# Fitting a minibinder to an oily, acidic helical surface

The small subunit of exodeoxyribonuclease 7 from Cyanobacteriota poses a problem of mixed chemistry. Its helices display a long stretch of hydrophobic side chains interspersed with glutamates. A binder has to cover the oily parts while leaving those charges either in water or with a suitable partner.

The target sequence is: MVFPKESKDWNYETAISSVEEMIQKIESGDLPLETVFSQFELAVEQVNQCEQFLNQGMGKMNLMIETLEDCEEEF

The starting design, a 76-residue minibinder with two helices, is: MKKRKKKIKNFLKKFLKDNKIIINRLIRMLKALDKYPISKSIKKIFKKELRKKLRRMLIQAQQVEEMIEKVDKIDN

Backbone model:
Amino acid sequence: MVFPKESKDWNYETAISSVEEMIQKIESGDLPLETVFSQFELAVEQVNQCEQFLNQGMGKMNLMIETLEDCEEEF
Amino acid sequence: MKKRKKKIKNFLKKFLKDNKIIINRLIRMLKALDKYPISKSIKKIFKKELRKKLRRMLIQAQQVEEMIEKVDKIDN
């Protein structure tokens, strides 16, 4: 279970969509160079937040798997 | 327990999917970076940071794949 670390202003699904939109704009080649830098840095920050969200969920998933193993051992 | 096992497995599969989406985004950012006429020194700094993140995400994907296999081996 991924715990609710999301805030009113930040949500994982929205962040992933925003990163996709930023990448598509960068890939289009239509952006001025100065705009590309700002968009790139924004995309990196959103990826960082997504990575942190997934890392925290990983710890919880390991605990949940251990619970399954414990039940099996108890028989 | 079969129901708990299935729920945990579905969670892990969603993690793997989300992880692969981020990996795809990082690869595309690396390719886009080569496309723009920026100085070699700035490009090198950005590439180093993006490659570091990509390596971490690839390791996580392998770990999640191993977790899925572990759950599959748990009886019932």

Every structure and binding verdict here comes from computation, with no experiment behind it. Each mutant is made from, and compared with, the best design so far, called the reference. Edits always refer to the binder.

## The connecting loop and the central helices

Binder Ile38, in the loop between the helices, rests against target Leu33. Is Ile38Thr expected to increase affinity? No, little change is expected. Threonine still reaches target Leu33 and also meets Phe37, so a smaller, more polar side chain seems adequate. The reference stays.

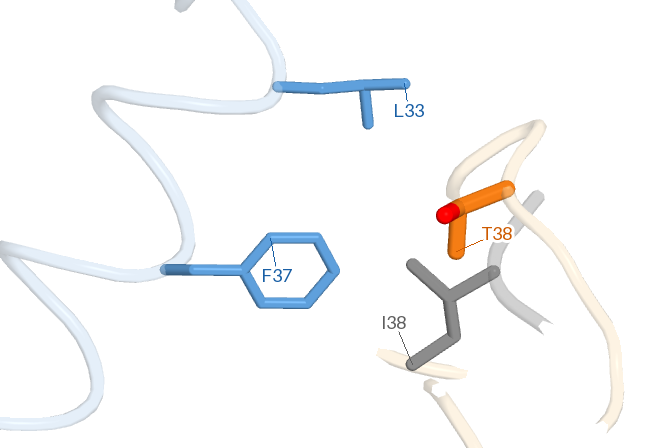
Ile38Thr beside target Leu33 and Phe37, with the old side chain in gray, the new one in orange and target residues in blue. In every panel, a dashed line is a polar contact in that particular model; the discussion ignores those that don't recur across predictions.

Binder Phe11 touches target Met1, Val2 and Met61; binder Met29 lies against target Ile23, Phe40, Ala43 and Val44; and binder Arg56 pairs with target Glu51. Would the design bind better or worse after Phe11Tyr/Met29Leu/Arg56Lys? Neither, the prediction says, and the edits are set aside. On the target, tyrosine meets Phe3, Met61 and Met64, leucine gives up only Val44, and lysine preserves the salt bridge. Each edit roughly conserves its chemistry, which may explain the tie.

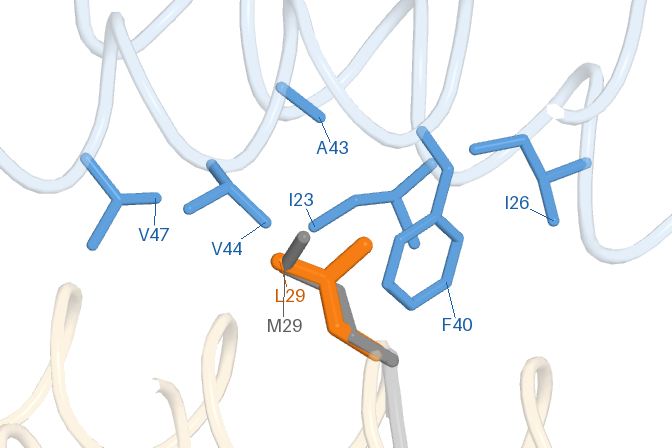
Met29Leu among target Ile23, Phe40, Ala43 and Val44.

Binder Asn19 only grazes target Leu54, binder Met29 sits in the patch just described, and binder Met57 leans on target Glu51. Asn19Ser/Met29Leu/Met57Phe: keep or toss? Keep; predicted binding improves, and this mutant becomes the reference. Serine remains peripheral, leucine contacts target Ile26 and Phe40, and phenylalanine reaches target Val47 as well as Glu51. Better hydrophobic coverage is a plausible cause, though this mutant alone cannot divide the credit.

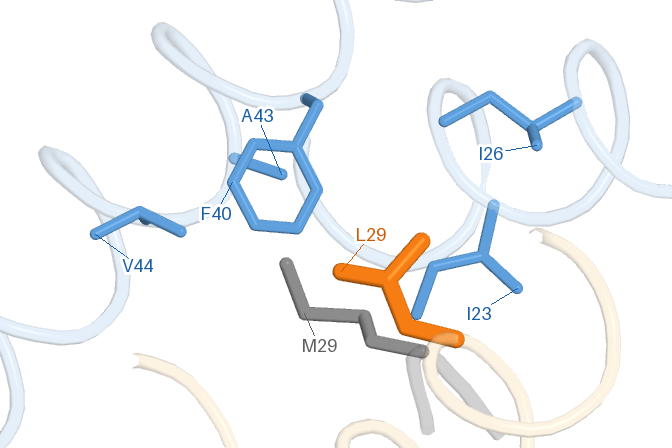
Met29Leu with target Ile23, Ile26 and Phe40.

## The second helix and the tail

Binder Glu49 hardly reaches the target, just brushing its Val44. What does Glu49Arg do to binding strength? Predicted strength increases, and the edit joins the reference. Arginine forms a salt bridge with target Glu41, while binder Lys53 gains one with target Glu51. Replacing a negative charge with a positive one probably suits this acidic edge.

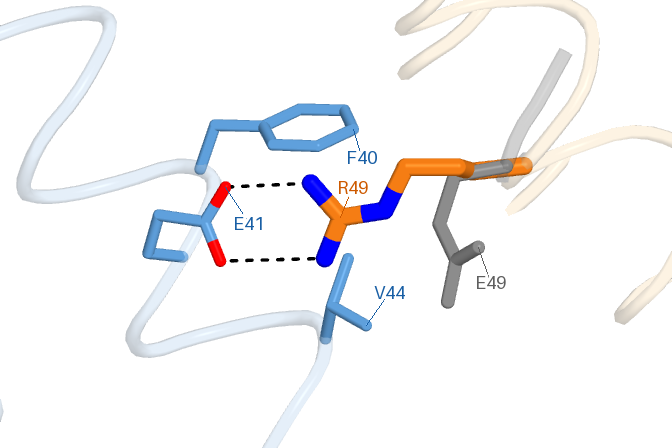
Glu49Arg near target Phe40, Glu41 and Val44.

In the binder's tail, Asp75 makes glancing contact with target Glu72. Is the Asp75Thr mutant stronger or weaker? Neither; it is predicted to be about equal and is not adopted. Threonine finds no lasting partner, suggesting that this position is too loosely engaged for its charge to matter much.

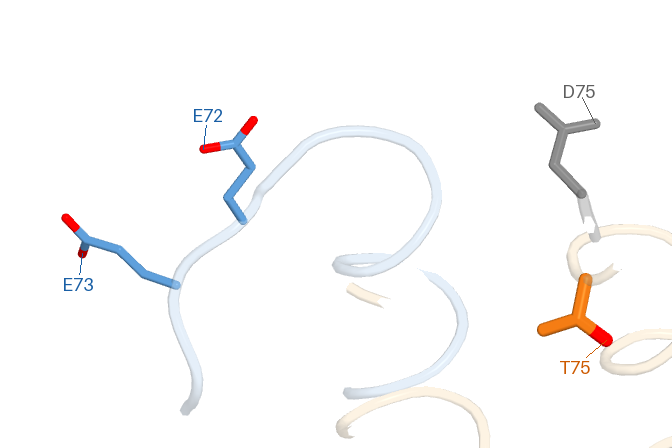
Asp75Thr near target Glu72 and Glu73.

Binder Arg49 now pairs with target Glu41. Is Arg49Met expected to raise affinity? No, a large decrease is expected, so arginine stays. Methionine has no stable hold on the target, and binder Leu29 and Ala32 both lose touch with target Ile26. A long side chain without the charge appears insufficient.

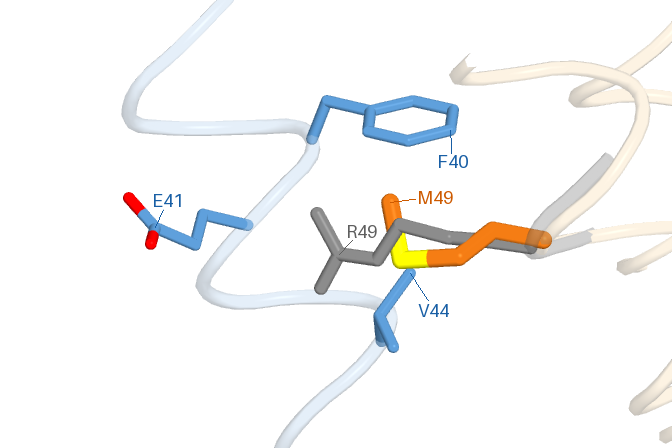
Arg49Met near target Phe40, Glu41 and Val44.

## Along both helices

Binder Ile8 nestles against target Met64, Ile65 and Leu68, and binder Arg56 pairs with target Glu51. Binder Gln60 touches target Leu54 and Met58 and hydrogen bonds to Asn55. Would binding be better or worse after Ile8Glu/Arg56Phe/Gln60Arg? Much worse, by prediction, and the reference stands. On the target, the new glutamate retains only Met64, phenylalanine meets Glu51 and Asn55 without a salt bridge, and arginine keeps Asn55 and Met58. A charge in an oily patch and a lost ion pair are both suspects, but their effects cannot be separated.

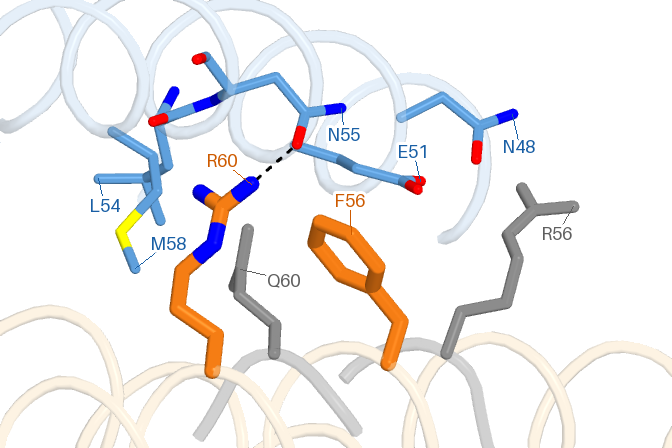
Gln60Arg and Arg56Phe facing target Glu51, Leu54, Asn55 and Met58.

Binder Lys5 skims target Leu68. Binder Arg28 lies on target Ile23 and forms salt bridges with Glu20 and Glu27, while binder Arg56 pairs with target Glu51. Keep or toss Lys5Leu/Arg28Thr/Arg56Asn? Toss; predicted binding is far worse. The binder cannot be placed reliably, so there are no new contacts to interpret. Every edit removes a positive charge, which may weaken attraction to this acidic target.

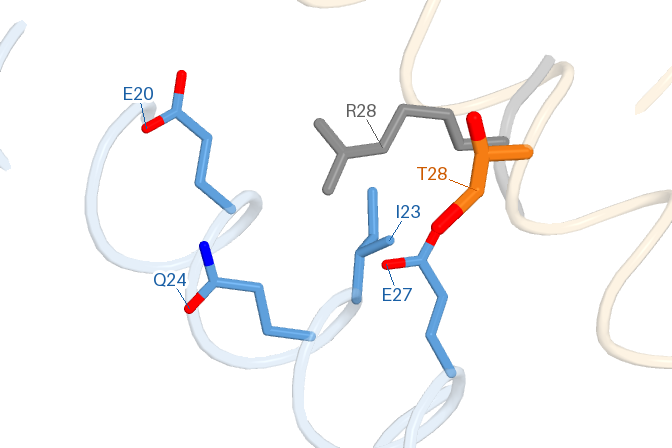
Arg28Thr with target Glu20, Ile23, Gln24 and Glu27.

Binder Leu26 sits against target Val47. How does Leu26Met affect binding strength? Computed strength decreases, and leucine is retained. Methionine touches the same valine, so the local contacts do not explain the drop. Farther away, binder Lys14 loses its salt bridge to target Glu13, hinting at a shift in fit.

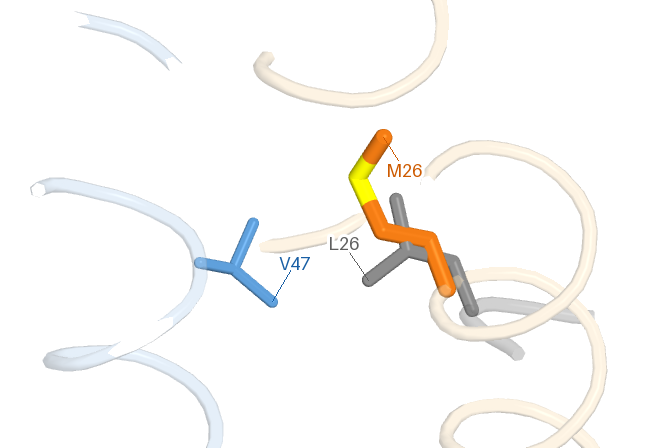
Leu26Met against target Val47.

## The loops and the target's C-terminal end

Binder Tyr36 hydrogen bonds to the backbone of target Ile26 and Gly29 and also touches target Leu31, Leu33 and Val36. Binder Ile74 rests on target Leu68 and Glu69, with binder Asp75 near target Glu72. Is Tyr36Leu/Ile74Trp/Asp75His stronger or weaker? Far weaker in the prediction, so it is dropped. Leucine holds only target Val36, tryptophan keeps the isoleucine's partners, and histidine has no steady one. Losing the tyrosine's reach and hydrogen bonding is a likely cost, although no mutant tests that edit alone.

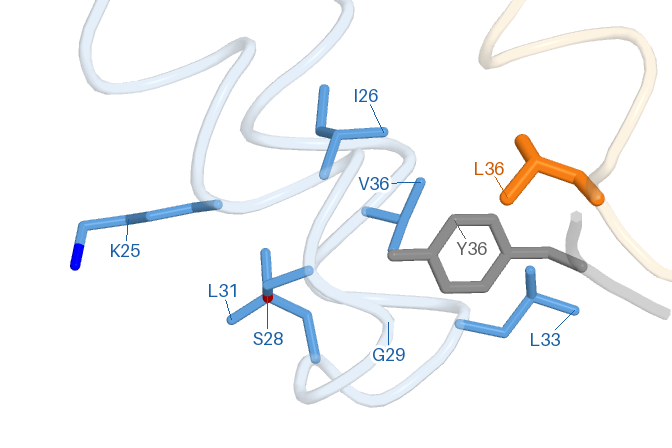
Tyr36Leu beside target Ile26, Gly29, Leu31, Leu33 and Val36.

Binder Ile8 spans target Met64, Ile65 and Leu68. Should Ile8Val increase affinity? No, a decrease is expected, and isoleucine remains. Valine, one carbon smaller, no longer reaches target Ile65. This patch seems to need enough hydrophobic bulk to span it, which also fits the earlier mutant carrying glutamate here.

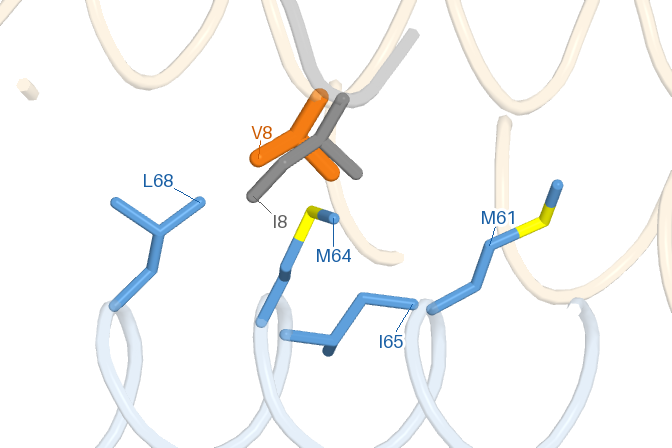
Ile8Val with target Met61, Met64, Ile65 and Leu68.

## The face of the second helix

Binder Phe57 covers target Val47 and Glu51. Would the design bind better or worse after Phe57Leu? Far worse, according to the calculation, and the edit is discarded. Leucine keeps target Glu51 but loses Val47. Hydrophobicity alone is apparently not enough without the ring's size and shape.

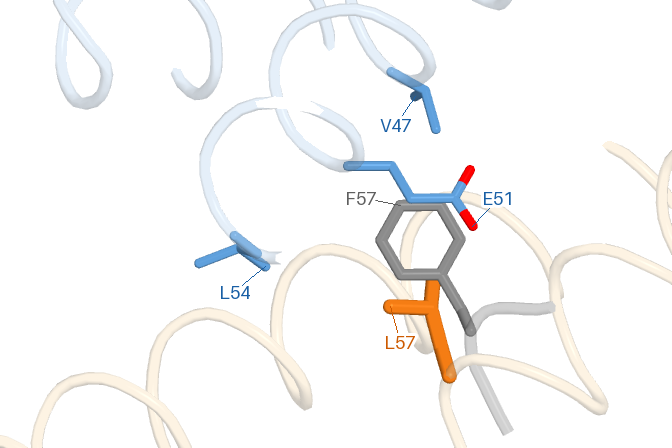
Phe57Leu beside target Val47, Glu51 and Leu54.

Phe57Met replaces that same ring over target Val47 and Glu51 with the starting residue. Keep or toss? Toss; modelled binding worsens sharply. Like leucine, methionine touches only target Glu51. This reversal isolates one part of Asn19Ser/Met29Leu/Met57Phe and supports the idea that phenylalanine contributes to that gain.

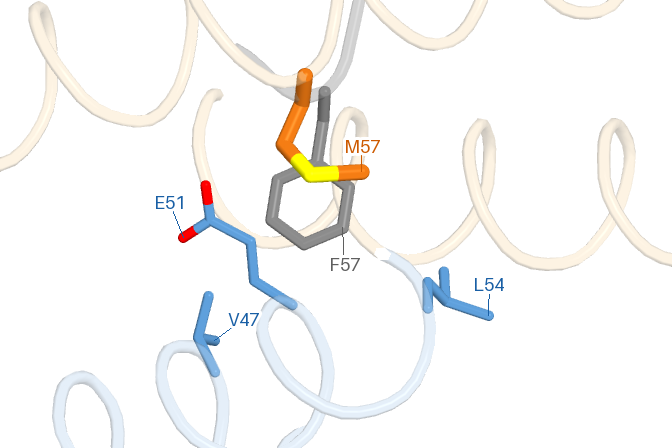
Phe57Met beside target Val47, Glu51 and Leu54.

Binder Phe46 clusters with target Phe37 and Phe40. What is the impact of Phe46Gln? Predicted binding strength falls steeply, so the ring stays. Glutamine meets target Phe40 but misses Phe37, and binder Ala32 parts from target Ile26 and Glu27. A polar amide is probably a poor substitute within an aromatic cluster.

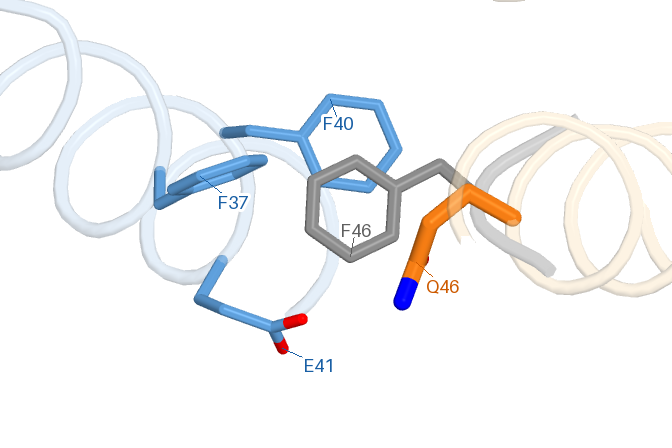
Phe46Gln with target Phe37, Phe40 and Glu41.

Binder Gln60 lies over target Leu54 and Met58 while hydrogen bonding to target Asn55. Stronger or weaker with Gln60Ile? Much stronger, by prediction, and this mutant becomes the reference. Isoleucine contacts just target Met58, giving up the hydrogen bond, while binder Phe57 picks up target Leu54. The contacts alone hardly explain so large a gain. Possibly a nonpolar side chain suits this oily spot better than an amide, whose hydrogen bond may not repay the cost of leaving water.

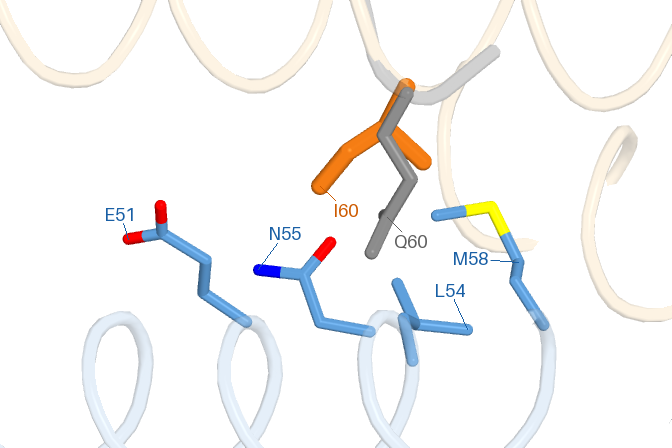
Gln60Ile facing target Glu51, Leu54, Asn55 and Met58.

## The edges of the interface

Binder Arg49 still forms its salt bridge with target Glu41. Is Arg49Asn expected to improve affinity? No, a decrease is expected, and arginine is kept. Asparagine makes no persistent contact, and binder Lys53 loses its pairing with target Glu51. Glutamate, methionine and asparagine all trail arginine here, pointing to a need for a positive charge with long reach.

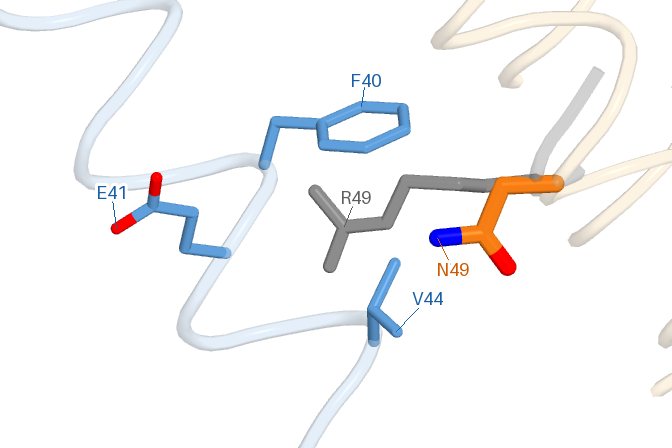
Arg49Asn near target Phe40, Glu41 and Val44.

In the current reference, binder Phe11 touches only target Met61. Better or worse after Phe11Val? Neither; predicted binding is similar, and the reference is unchanged. Valine maintains that contact, so the ring seems dispensable at this position.

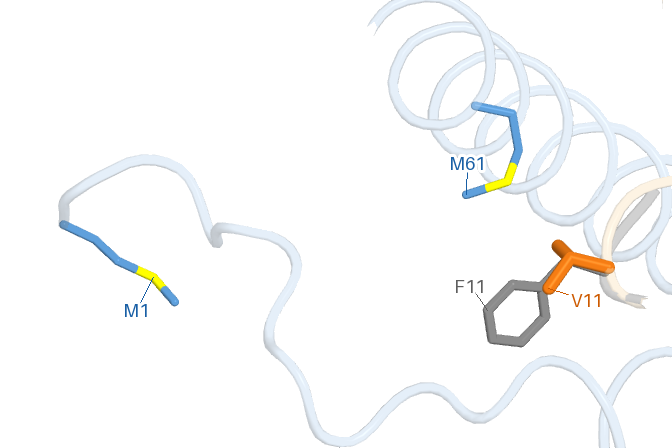
Phe11Val with target Met1 and Met61.

Binder Arg25 pairs with target Glu20, hydrogen bonds to the backbone of target Ile16 and lies along Ile23. Arg25Leu: keep or toss? Either, since computed binding is about the same, and arginine stays by default. Leucine gives up the polar bonds but settles against target Val19, Glu20 and Ile23. Hydrophobic packing may make up for what is lost.

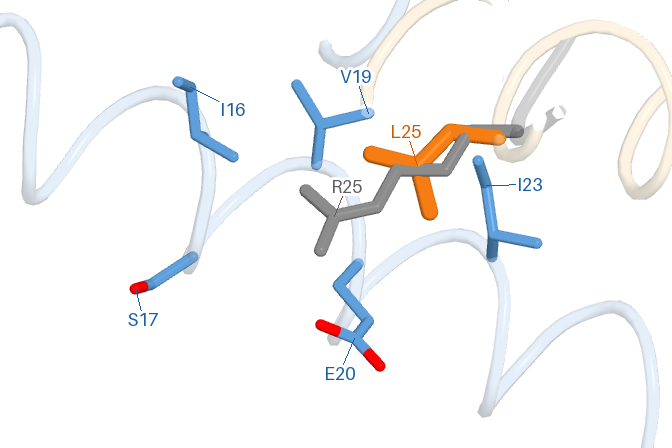
Arg25Leu among target Ile16, Val19, Glu20 and Ile23.

## The whole interface

The best design carries Asn19Ser/Met29Leu/Glu49Arg/Met57Phe/Gln60Ile. It is predicted to bind far better than the starting design, and its interface is modelled with confidence.

Its sequence is: MKKRKKKIKNFLKKFLKDSKIIINRLIRLLKALDKYPISKSIKKIFKKRLRKKLRRFLIIAQQVEEMIEKVDKIDN

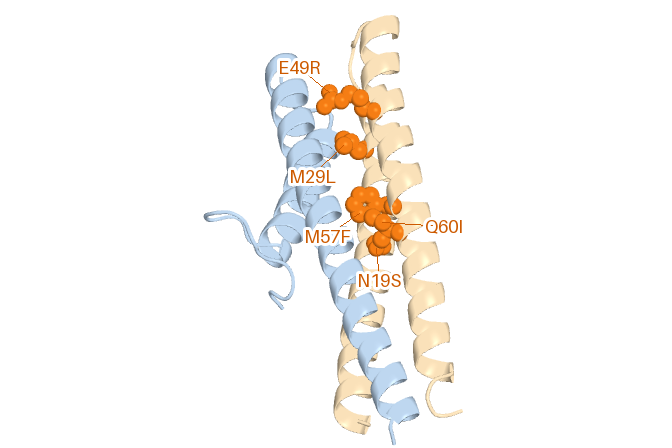
The final complex, with the target in pale blue, the binder in pale orange and side chains that differ from the start as orange spheres.

The predictions favor a long hydrophobic face with well-fitted side chains. The clearest preferences lie on the binder's second helix: Phe46 against target Phe37 and Phe40, Phe57 across target Val47, Glu51 and Leu54, and Ile60 on target Met58. On the binder's first helix, Ile8 and Leu26 each outperform a close chemical relative.

Beside that face, the predictions favor positive charge, most clearly binder Arg49 opposite target Glu41. Binder Arg28 and Arg56, along with the hydrogen bonding Tyr36, also look worth preserving, though the evidence comes only from combined edits. Binder positions 11, 25, 38 and 75 tolerate the replacements tried.

The changes to avoid, by these predictions, are removing the rings at binder positions 46 and 57, shortening the side chain at 8, neutralizing 49 and stripping several positive charges at once. A polar bond is not always worth protecting: at binder position 60, the predictions prefer a hydrophobic side chain that gives one up.